Substitutions in a minibinder against a UBC core domain-containing protein

The target was a UBC core domain-containing protein from Rotaria.

Target sequence: MATSNRQVIRIQRDLTALEQNPLNFIQNLVLSVNEEGLQQITGVMLGPENSPYAGGYFRFVMTFPAAYPFKSPSFAFATAICHPNVHSGTGQTSDDILFTMWAPKITVSQVLESIHSLLSNPNYDTPIEAETMPDKSPEKAREWTLAFAQGP

Starting binder sequence: VPPNYPKMSEKTLRRYEAILRQIIKLAIQDIAELEQEVKNSTDPEDIKEALEEIREEEKALKRLERALRRILAALAAQ

Computed backbone of the complex, before any changes:
Amino acid sequence: MATSNRQVIRIQRDLTALEQNPLNFIQNLVLSVNEEGLQQITGVMLGPENSPYAGGYFRFVMTFPAAYPFKSPSFAFATAICHPNVHSGTGQTSDDILFTMWAPKITVSQVLESIHSLLSNPNYDTPIEAETMPDKSPEKAREWTLAFAQGP
Amino acid sequence: VPPNYPKMSEKTLRRYEAILRQIIKLAIQDIAELEQEVKNSTDPEDIKEALEEIREEEKALKRLERALRRILAALAAQ
Repeated sequence: MATSNRQVIRIQRDLTALEQNPLNFIQNLVLSVNEEGLQQITGVMLGPENSPYAGGYFRFVMTFPAAYPFKSPSFAFATAICHPNVHSGTGQTSDDILFTMWAPKITVSQVLESIHSLLSNPNYDTPIEAETMPDKSPEKAREWTLAFAQGP
Repeated sequence: VPPNYPKMSEKTLRRYEAILRQIIKLAIQDIAELEQEVKNSTDPEDIKEALEEIREEEKALKRLERALRRILAALAAQ
């Protein structure tokens, strides 16, 4: 489905707000169009301090559906990450705002803050890979951070 | 896919309640601002866009209020 001019203006407005009030855990934001013709934002999320992700650099992709902002964007980590609310194979998150609590006024900055908070405070009641229950201990998370989330 | 709130911990349900109350408040405020824009605008295209946004925000608000009621019911059952 084609991206509307209204969507592009809204995404650009949110990015301008981020330039004026930057998130200290976000780097290298780039707005582009993917192969399906959808708007997407790529960037790097720094792992929260005092977490197994500390010092890690996690690439991500946020993709805006044609019905955005009336439908939530999707969010996936492109860097391998071990987390109870992130699918180990696809990087897809089960963040509550994106999944069950979306409202059209929610900004890109608020989504990024929600995901960053989820890294610090996993939701053990809603694990994304419940049927496999893979080892997603803090120790394993630290191992993956050191192995896969090296900086530039 | 509806969440299984009765199976969730009180900690998670309280977290969800706080998030939903905040988002519901923002949605109510946004609808009020859009309604004022409709009242004050003379540009038919701006009015049309604002009315569409109100309609979509009202849909989201109903869904969020329903979720909040389900969460409160789950908390009361514990």

All structures and binding outcomes described here were computed from models of the complex, and none was measured.

1. Asp30→Glu, in the binder's first helix, was predicted to improve binding. Both aspartate and glutamate lay against the target's Lys105 and formed a salt bridge with it. The extra methylene may have let the carboxylate reach the lysine more comfortably, although the contacts themselves showed no difference. This became the best design so far.

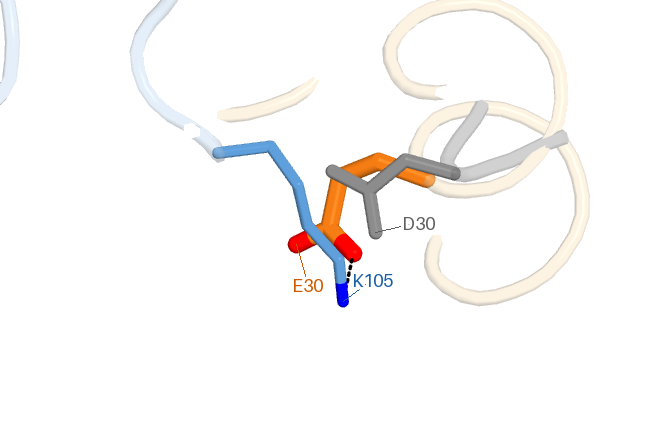
Asp30→Glu beside the target's Lys105, with the old side chain in gray, the new one in orange and target residues in blue. Here and below, any dashes link polar atoms that lie close in one sampled model; some don't hold up in repeat predictions, and the text doesn't count them.

2. Glu56→Asp, in the second helix, ranked far lower than the best design so far. The aspartate still rested on the target's Phe70, but the binder's Glu52 lost its salt bridge to target Arg6, and its Thr12 no longer packed against target Asp125. Shortening the side chain may have shifted how the binder sat, so Glu56 was retained.

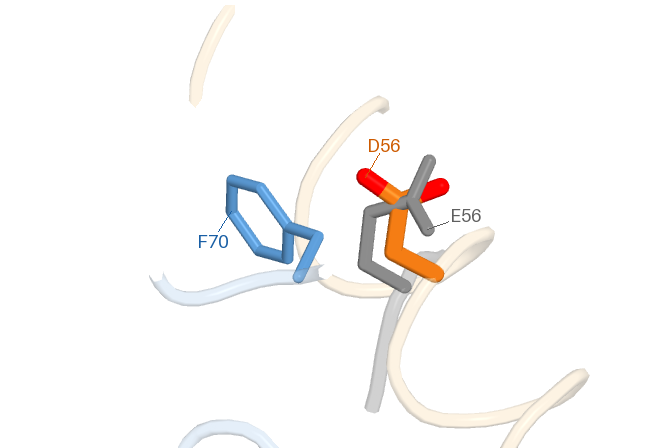
Glu56→Asp next to Phe70 of the target.

3. Lys7→Val/Arg15→Lys/Glu30→Asp/Glu33→Met was strongly disfavored by the calculation and was dropped. Lys7, Arg15 and Glu33 had only grazed the target's Asp125, Ser117 and Lys105, respectively, and their replacements made no lasting contact. Asp30 kept the salt bridge to Lys105 but undid the earlier gain. In the second helix, Glu57 lost a hydrogen bond to the backbone of Lys105, and Ala60 came away from target Ala103.

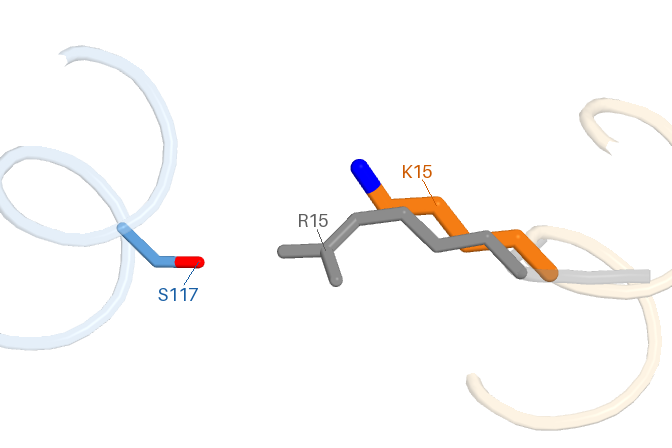
Arg15→Lys with the target's Ser117.

4. Met8→His/Tyr16→Arg/Ala60→Glu/Arg63→Leu came out far behind in the prediction. No reliable binding arrangement emerged, leaving only the former contacts to interpret. Met8 and Ala60 had rested on the target's Asp125 and Ala103. Tyr16 had hydrogen-bonded to target Asp96 and Asn123 while lying against Asp96 and Met101, a dual role suited to an aromatic ring bearing a hydroxyl. Arg63 had donated hydrogen bonds to the backbone of target Thr100 and Trp102, which a leucine side chain cannot do.

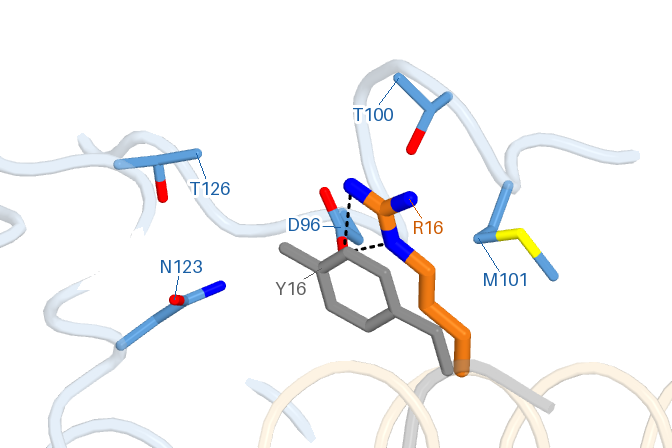
Tyr16→Arg among the target's Asp96, Thr100, Met101, Asn123 and Thr126.

5. Ser9→Asp/Glu52→Asp/Leu64→Met was predicted to destabilize the complex severely, and the binder could not be placed with confidence. Ser9 had hydrogen-bonded to the target's Asp125, so an aspartate there would probably have set like charges together. Glu52 had reached both Arg6 and Phe70 of the target, and Leu64 had covered its Met101. The effects of the three substitutions could not be separated.

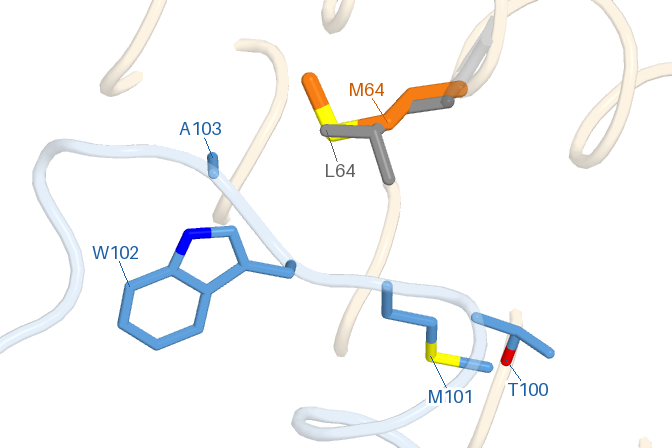
Leu64→Met, laid onto the earlier design's pose, near target Thr100, Met101, Trp102 and Ala103.

6. Pro3→Leu, in the binder's N-terminal loop, was predicted to impair binding. Leucine leaned on the target's Thr100 just as proline had, so the contacts did not explain the result. Proline's ring may have helped by restricting the loop's flexibility, and it was kept.

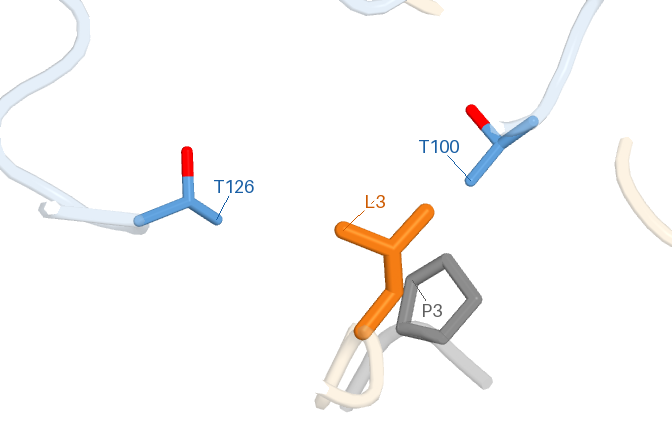
Pro3→Leu beside Thr100 and Thr126 of the target.

7. The calculation heavily disfavored Ile23→Glu/Glu33→Arg/Glu56→Gln/Ala60→Gly, for which it found no dependable pose. Ile23 had nestled against the target's Met101 and Ile106, a nonpolar setting where a carboxylate would probably be costly. Arginine at position 33 would have brought positive charge near target Lys105. Glutamine removed the charge from the residue on target Phe70, while glycine removed the methyl group on target Ala103 and may have loosened the helix.

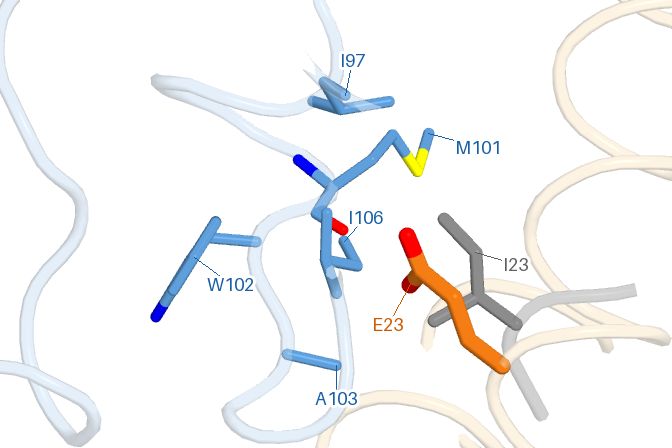
Ile23→Glu with the target's Ile97, Met101, Trp102, Ala103 and Ile106.

8. Pro3→His/Arg15→Gln/Tyr16→Gly/Arg63→His ranked much lower, and the modeled placement was too uncertain to read. Pro3 had touched the target's Thr100, and Arg15 had brushed its Ser117. Glycine stripped away the ring and hydroxyl with which Tyr16 had engaged target Asp96, Met101 and Asn123, and histidine was probably too short to reach the backbone bonded by Arg63. As in design 4, positions 16 and 63 changed together, so neither was tested alone.

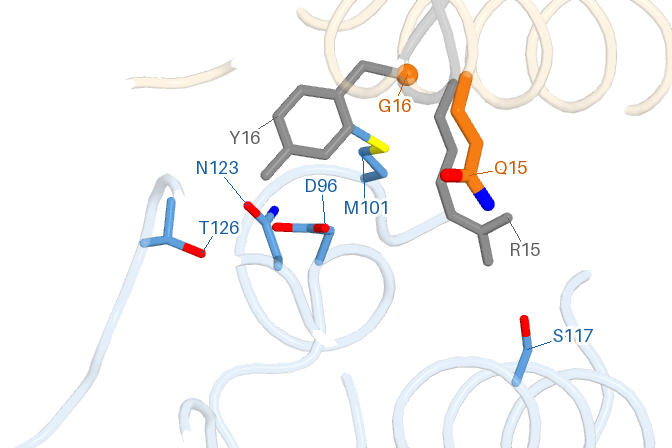
Tyr16→Gly and Arg15→Gln, laid onto the earlier design's pose, with target Asp96, Met101, Ser117, Asn123 and Thr126.

9. Ser9→His/Ile19→Tyr/Ala60→Lys was predicted to impair binding greatly. His9 preserved the hydrogen bonds to the target's Asp125 and also packed against it. Where Ile19 had touched only target Met101, tyrosine also reached Ile97 and Leu98 and bonded to the Met101 backbone. Lys60, however, merely skimmed target residues 102 to 104, losing alanine's close fit on Ala103. Elsewhere the binder's Lys11, Tyr16 and Ile23 gained contacts, but Tyr16 let go of target Asp96 and Pro3 left Thr100. The bulkier residues may have added contacts at the expense of the original fit.

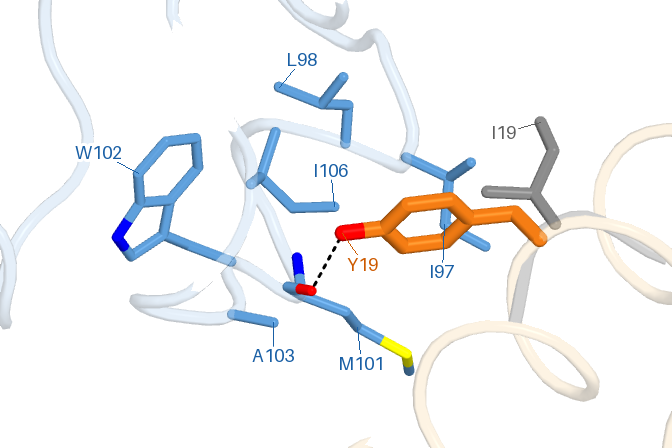
Ile19→Tyr among target Ile97, Leu98, Met101, Trp102, Ala103 and Ile106.

10. Ser9→Glu/Leu20→His/Glu53→Trp/Glu56→Arg fell far behind in the prediction and yielded no credible complex. Glu9 would have faced the like charge of the target's Asp125, and His20 put a polar ring where leucine had covered target Met101. Glu53 and Glu56 had both lain on target Phe70, with Glu53 also pairing with Arg6. Replacing them removed that pairing and probably introduced repulsion near the arginine.

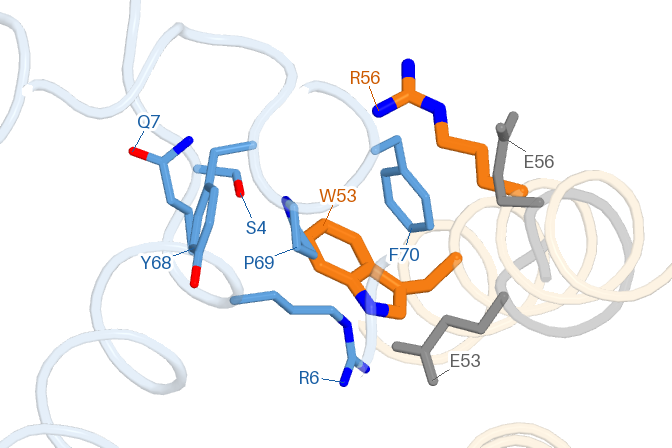
Glu53→Trp and Glu56→Arg with the target's Ser4, Arg6, Gln7, Tyr68, Pro69 and Phe70.

11. For Met8→Glu/Glu30→Trp/Glu53→Asp, the calculation predicted a large destabilization. Glu8 placed a negative charge close to the target's Asp125, where methionine had offered neutral packing. Trp30 still lay against target Lys105 but could not form the salt bridge. Asp53 remained paired with target Arg6 yet no longer reached Phe70. Each change could have contributed, and the best design so far was still design 1.

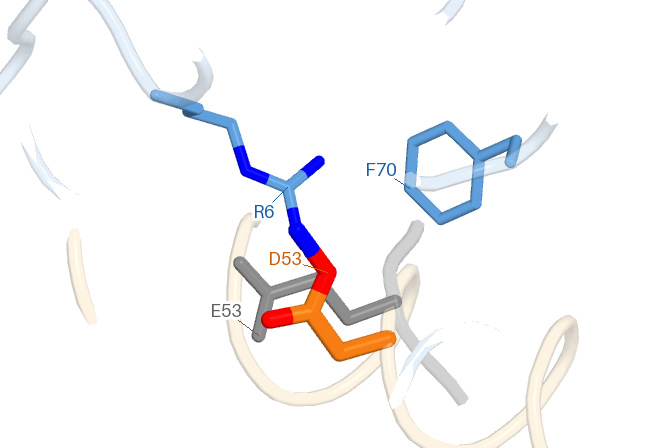
Glu53→Asp beside the target's Arg6 and Phe70.

12. Ala60→His ranked lower and was set aside. Histidine maintained the contact with the target's Ala103 and added a hydrogen bond to the Met101 backbone. In the first helix, Arg15 gained bonds to target Ser114, and Thr12 settled against target Asn123. However, Thr12 lost its hold on target Asp125, and Ser9 lost its side-chain bond to the same residue. The larger ring apparently shifted the binder, exchanging useful interactions for less valuable ones.

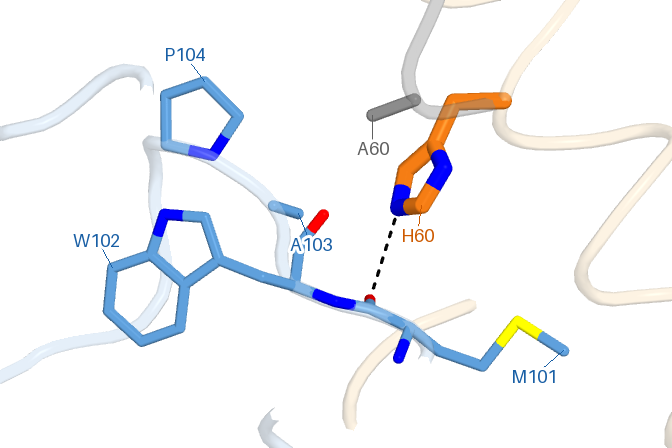
Ala60→His with target Met101, Trp102, Ala103 and Pro104.

13. Met8→Phe/Ser9→Thr/Leu26→Met was predicted to stabilize the complex. Phe8 spread over the target's Thr126 as well as Asp125. Thr9 kept serine's hydrogen bonds to Asp125 and added packing, presumably through its methyl group. In the first helix, Leu26 had scarcely reached target Gln110, whereas the longer, flexible methionine lay against Lys105, Ile106 and Gln110. Pro3 lost contact with target Thr100. No substitution could be credited alone, and all three passed into the new best design so far.

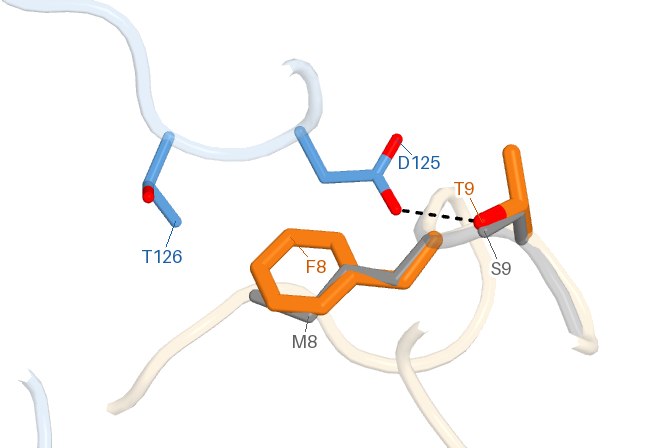
Met8→Phe and Ser9→Thr beside Asp125 and Thr126 of the target.

14. Val1→Gln/Gln22→Phe/Glu49→Asp/Ile71→Val came out ahead in the prediction. Glu49, in the second helix, had been at the fringe of the target's Arg6, whereas Asp49 formed a salt bridge with it. Phe22 made a glancing contact with target Gln110 that glutamine had lacked, and positions 1 and 71 had no persistent target contact before or after. The salt bridge was the likeliest source of the gain, though it was not tested separately. All four substitutions were carried forward.

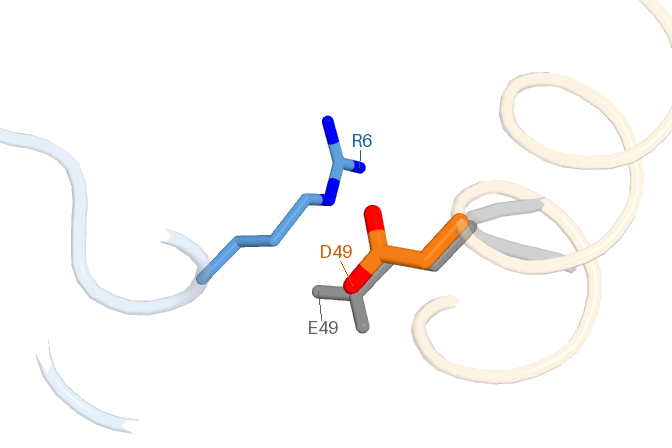
Glu49→Asp next to the target's Arg6.

15. Arg15→Tyr/Phe22→Tyr/Glu53→Arg/Glu57→Asp was disfavored by the calculation. In the best design so far, Arg15 had bonded to the backbone of the target's Asn121, but Tyr15 made no stable contact. Tyr22 gained a hydrogen bond to target Gln110. Arg53 stayed on target Phe70 and added packing and a backbone hydrogen bond at Pro104, yet it gave up the Arg6 salt bridge and approached the like-charged Arg10. Asp57 still touched Pro104 but lost glutamate's bond to the Lys105 backbone. The losses seemingly outweighed the additions, and none of the changes was kept.

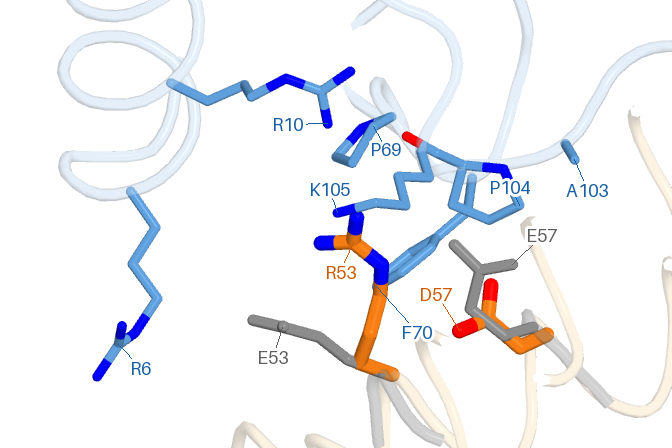
Glu53→Arg and Glu57→Asp with target Arg6, Arg10, Pro69, Phe70, Ala103, Pro104 and Lys105.

16. Arg15→Glu/Leu20→Arg/Asp49→Thr/Arg63→Asn was predicted to impair binding severely, with no trustworthy pose obtained. Both replaced arginines had donated hydrogen bonds to the target's backbone, Arg15 at Asn121 and Arg63 at Thr100 and Trp102. Glutamate cannot serve as such a donor, and asparagine was probably too short. Arg20 put a charge where leucine had met target Met101, and Thr49 could not form a salt bridge with target Arg6.

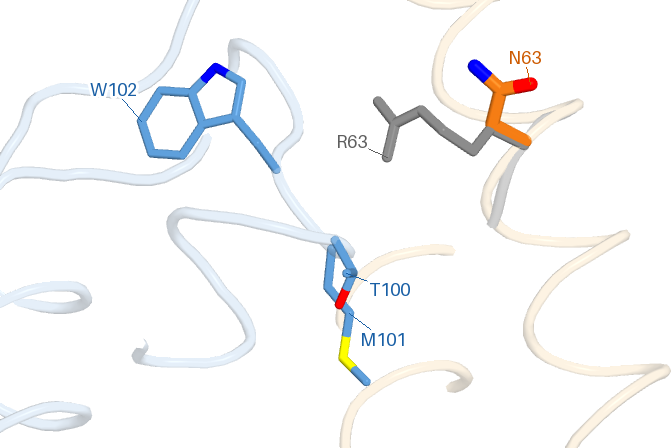
Arg63→Asn, laid onto the earlier design's pose, near the target's Thr100, Met101 and Trp102.

Design 14 was the best overall and ranked far higher than the starting binder, with a confidently predicted interface. It carried Val1→Gln/Met8→Phe/Ser9→Thr/Gln22→Phe/Leu26→Met/Asp30→Glu/Glu49→Asp/Ile71→Val.

Final binder sequence: QPPNYPKFTEKTLRRYEAILRFIIKMAIQEIAELEQEVKNSTDPEDIKDALEEIREEEKALKRLERALRRVLAALAAQ

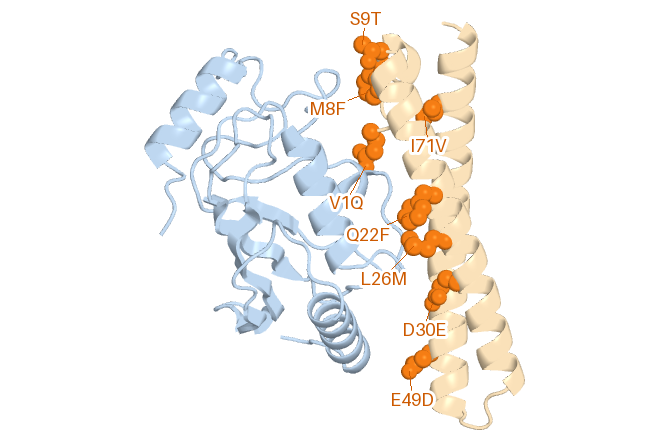
The whole final complex, with the target in pale blue, the binder in pale orange and side chains that differ from the start as orange spheres.

The predictions favored a nonpolar center, with the binder's Ile19, Leu20, Ile23 and Leu64 around the target's Met101, Met26 against Lys105 and Ile106, and a small alanine at position 60 against Ala103. Hydrogen-bond donors bordered this center: Tyr16 to target Asp96 and Asn123, and Arg15 and Arg63 to the target's backbone. The target's Asp125 was suited by the neutral hydroxyls of Thr9 and Thr12, with Phe8 packed alongside.

Around the target's basic residues, the predictions favored acids of the appropriate length. The binder's Glu30 paired with Lys105, and its Asp49, Glu52 and Glu53 with Arg6. Glutamates at 52, 53 and 56 also lay against target Phe70, while Glu57 reached Pro104 and the Lys105 backbone.

Single substitutions argued against aspartate at binder positions 30 and 56, leucine in place of Pro3 and histidine in place of Ala60. Less directly, the combined substitutions argued against acids near the target's Asp125, positive charge near its Arg6 and Arg10, polar or charged residues in the nonpolar center, and new contacts gained by sacrificing the hydrogen bonds and salt bridges already in place.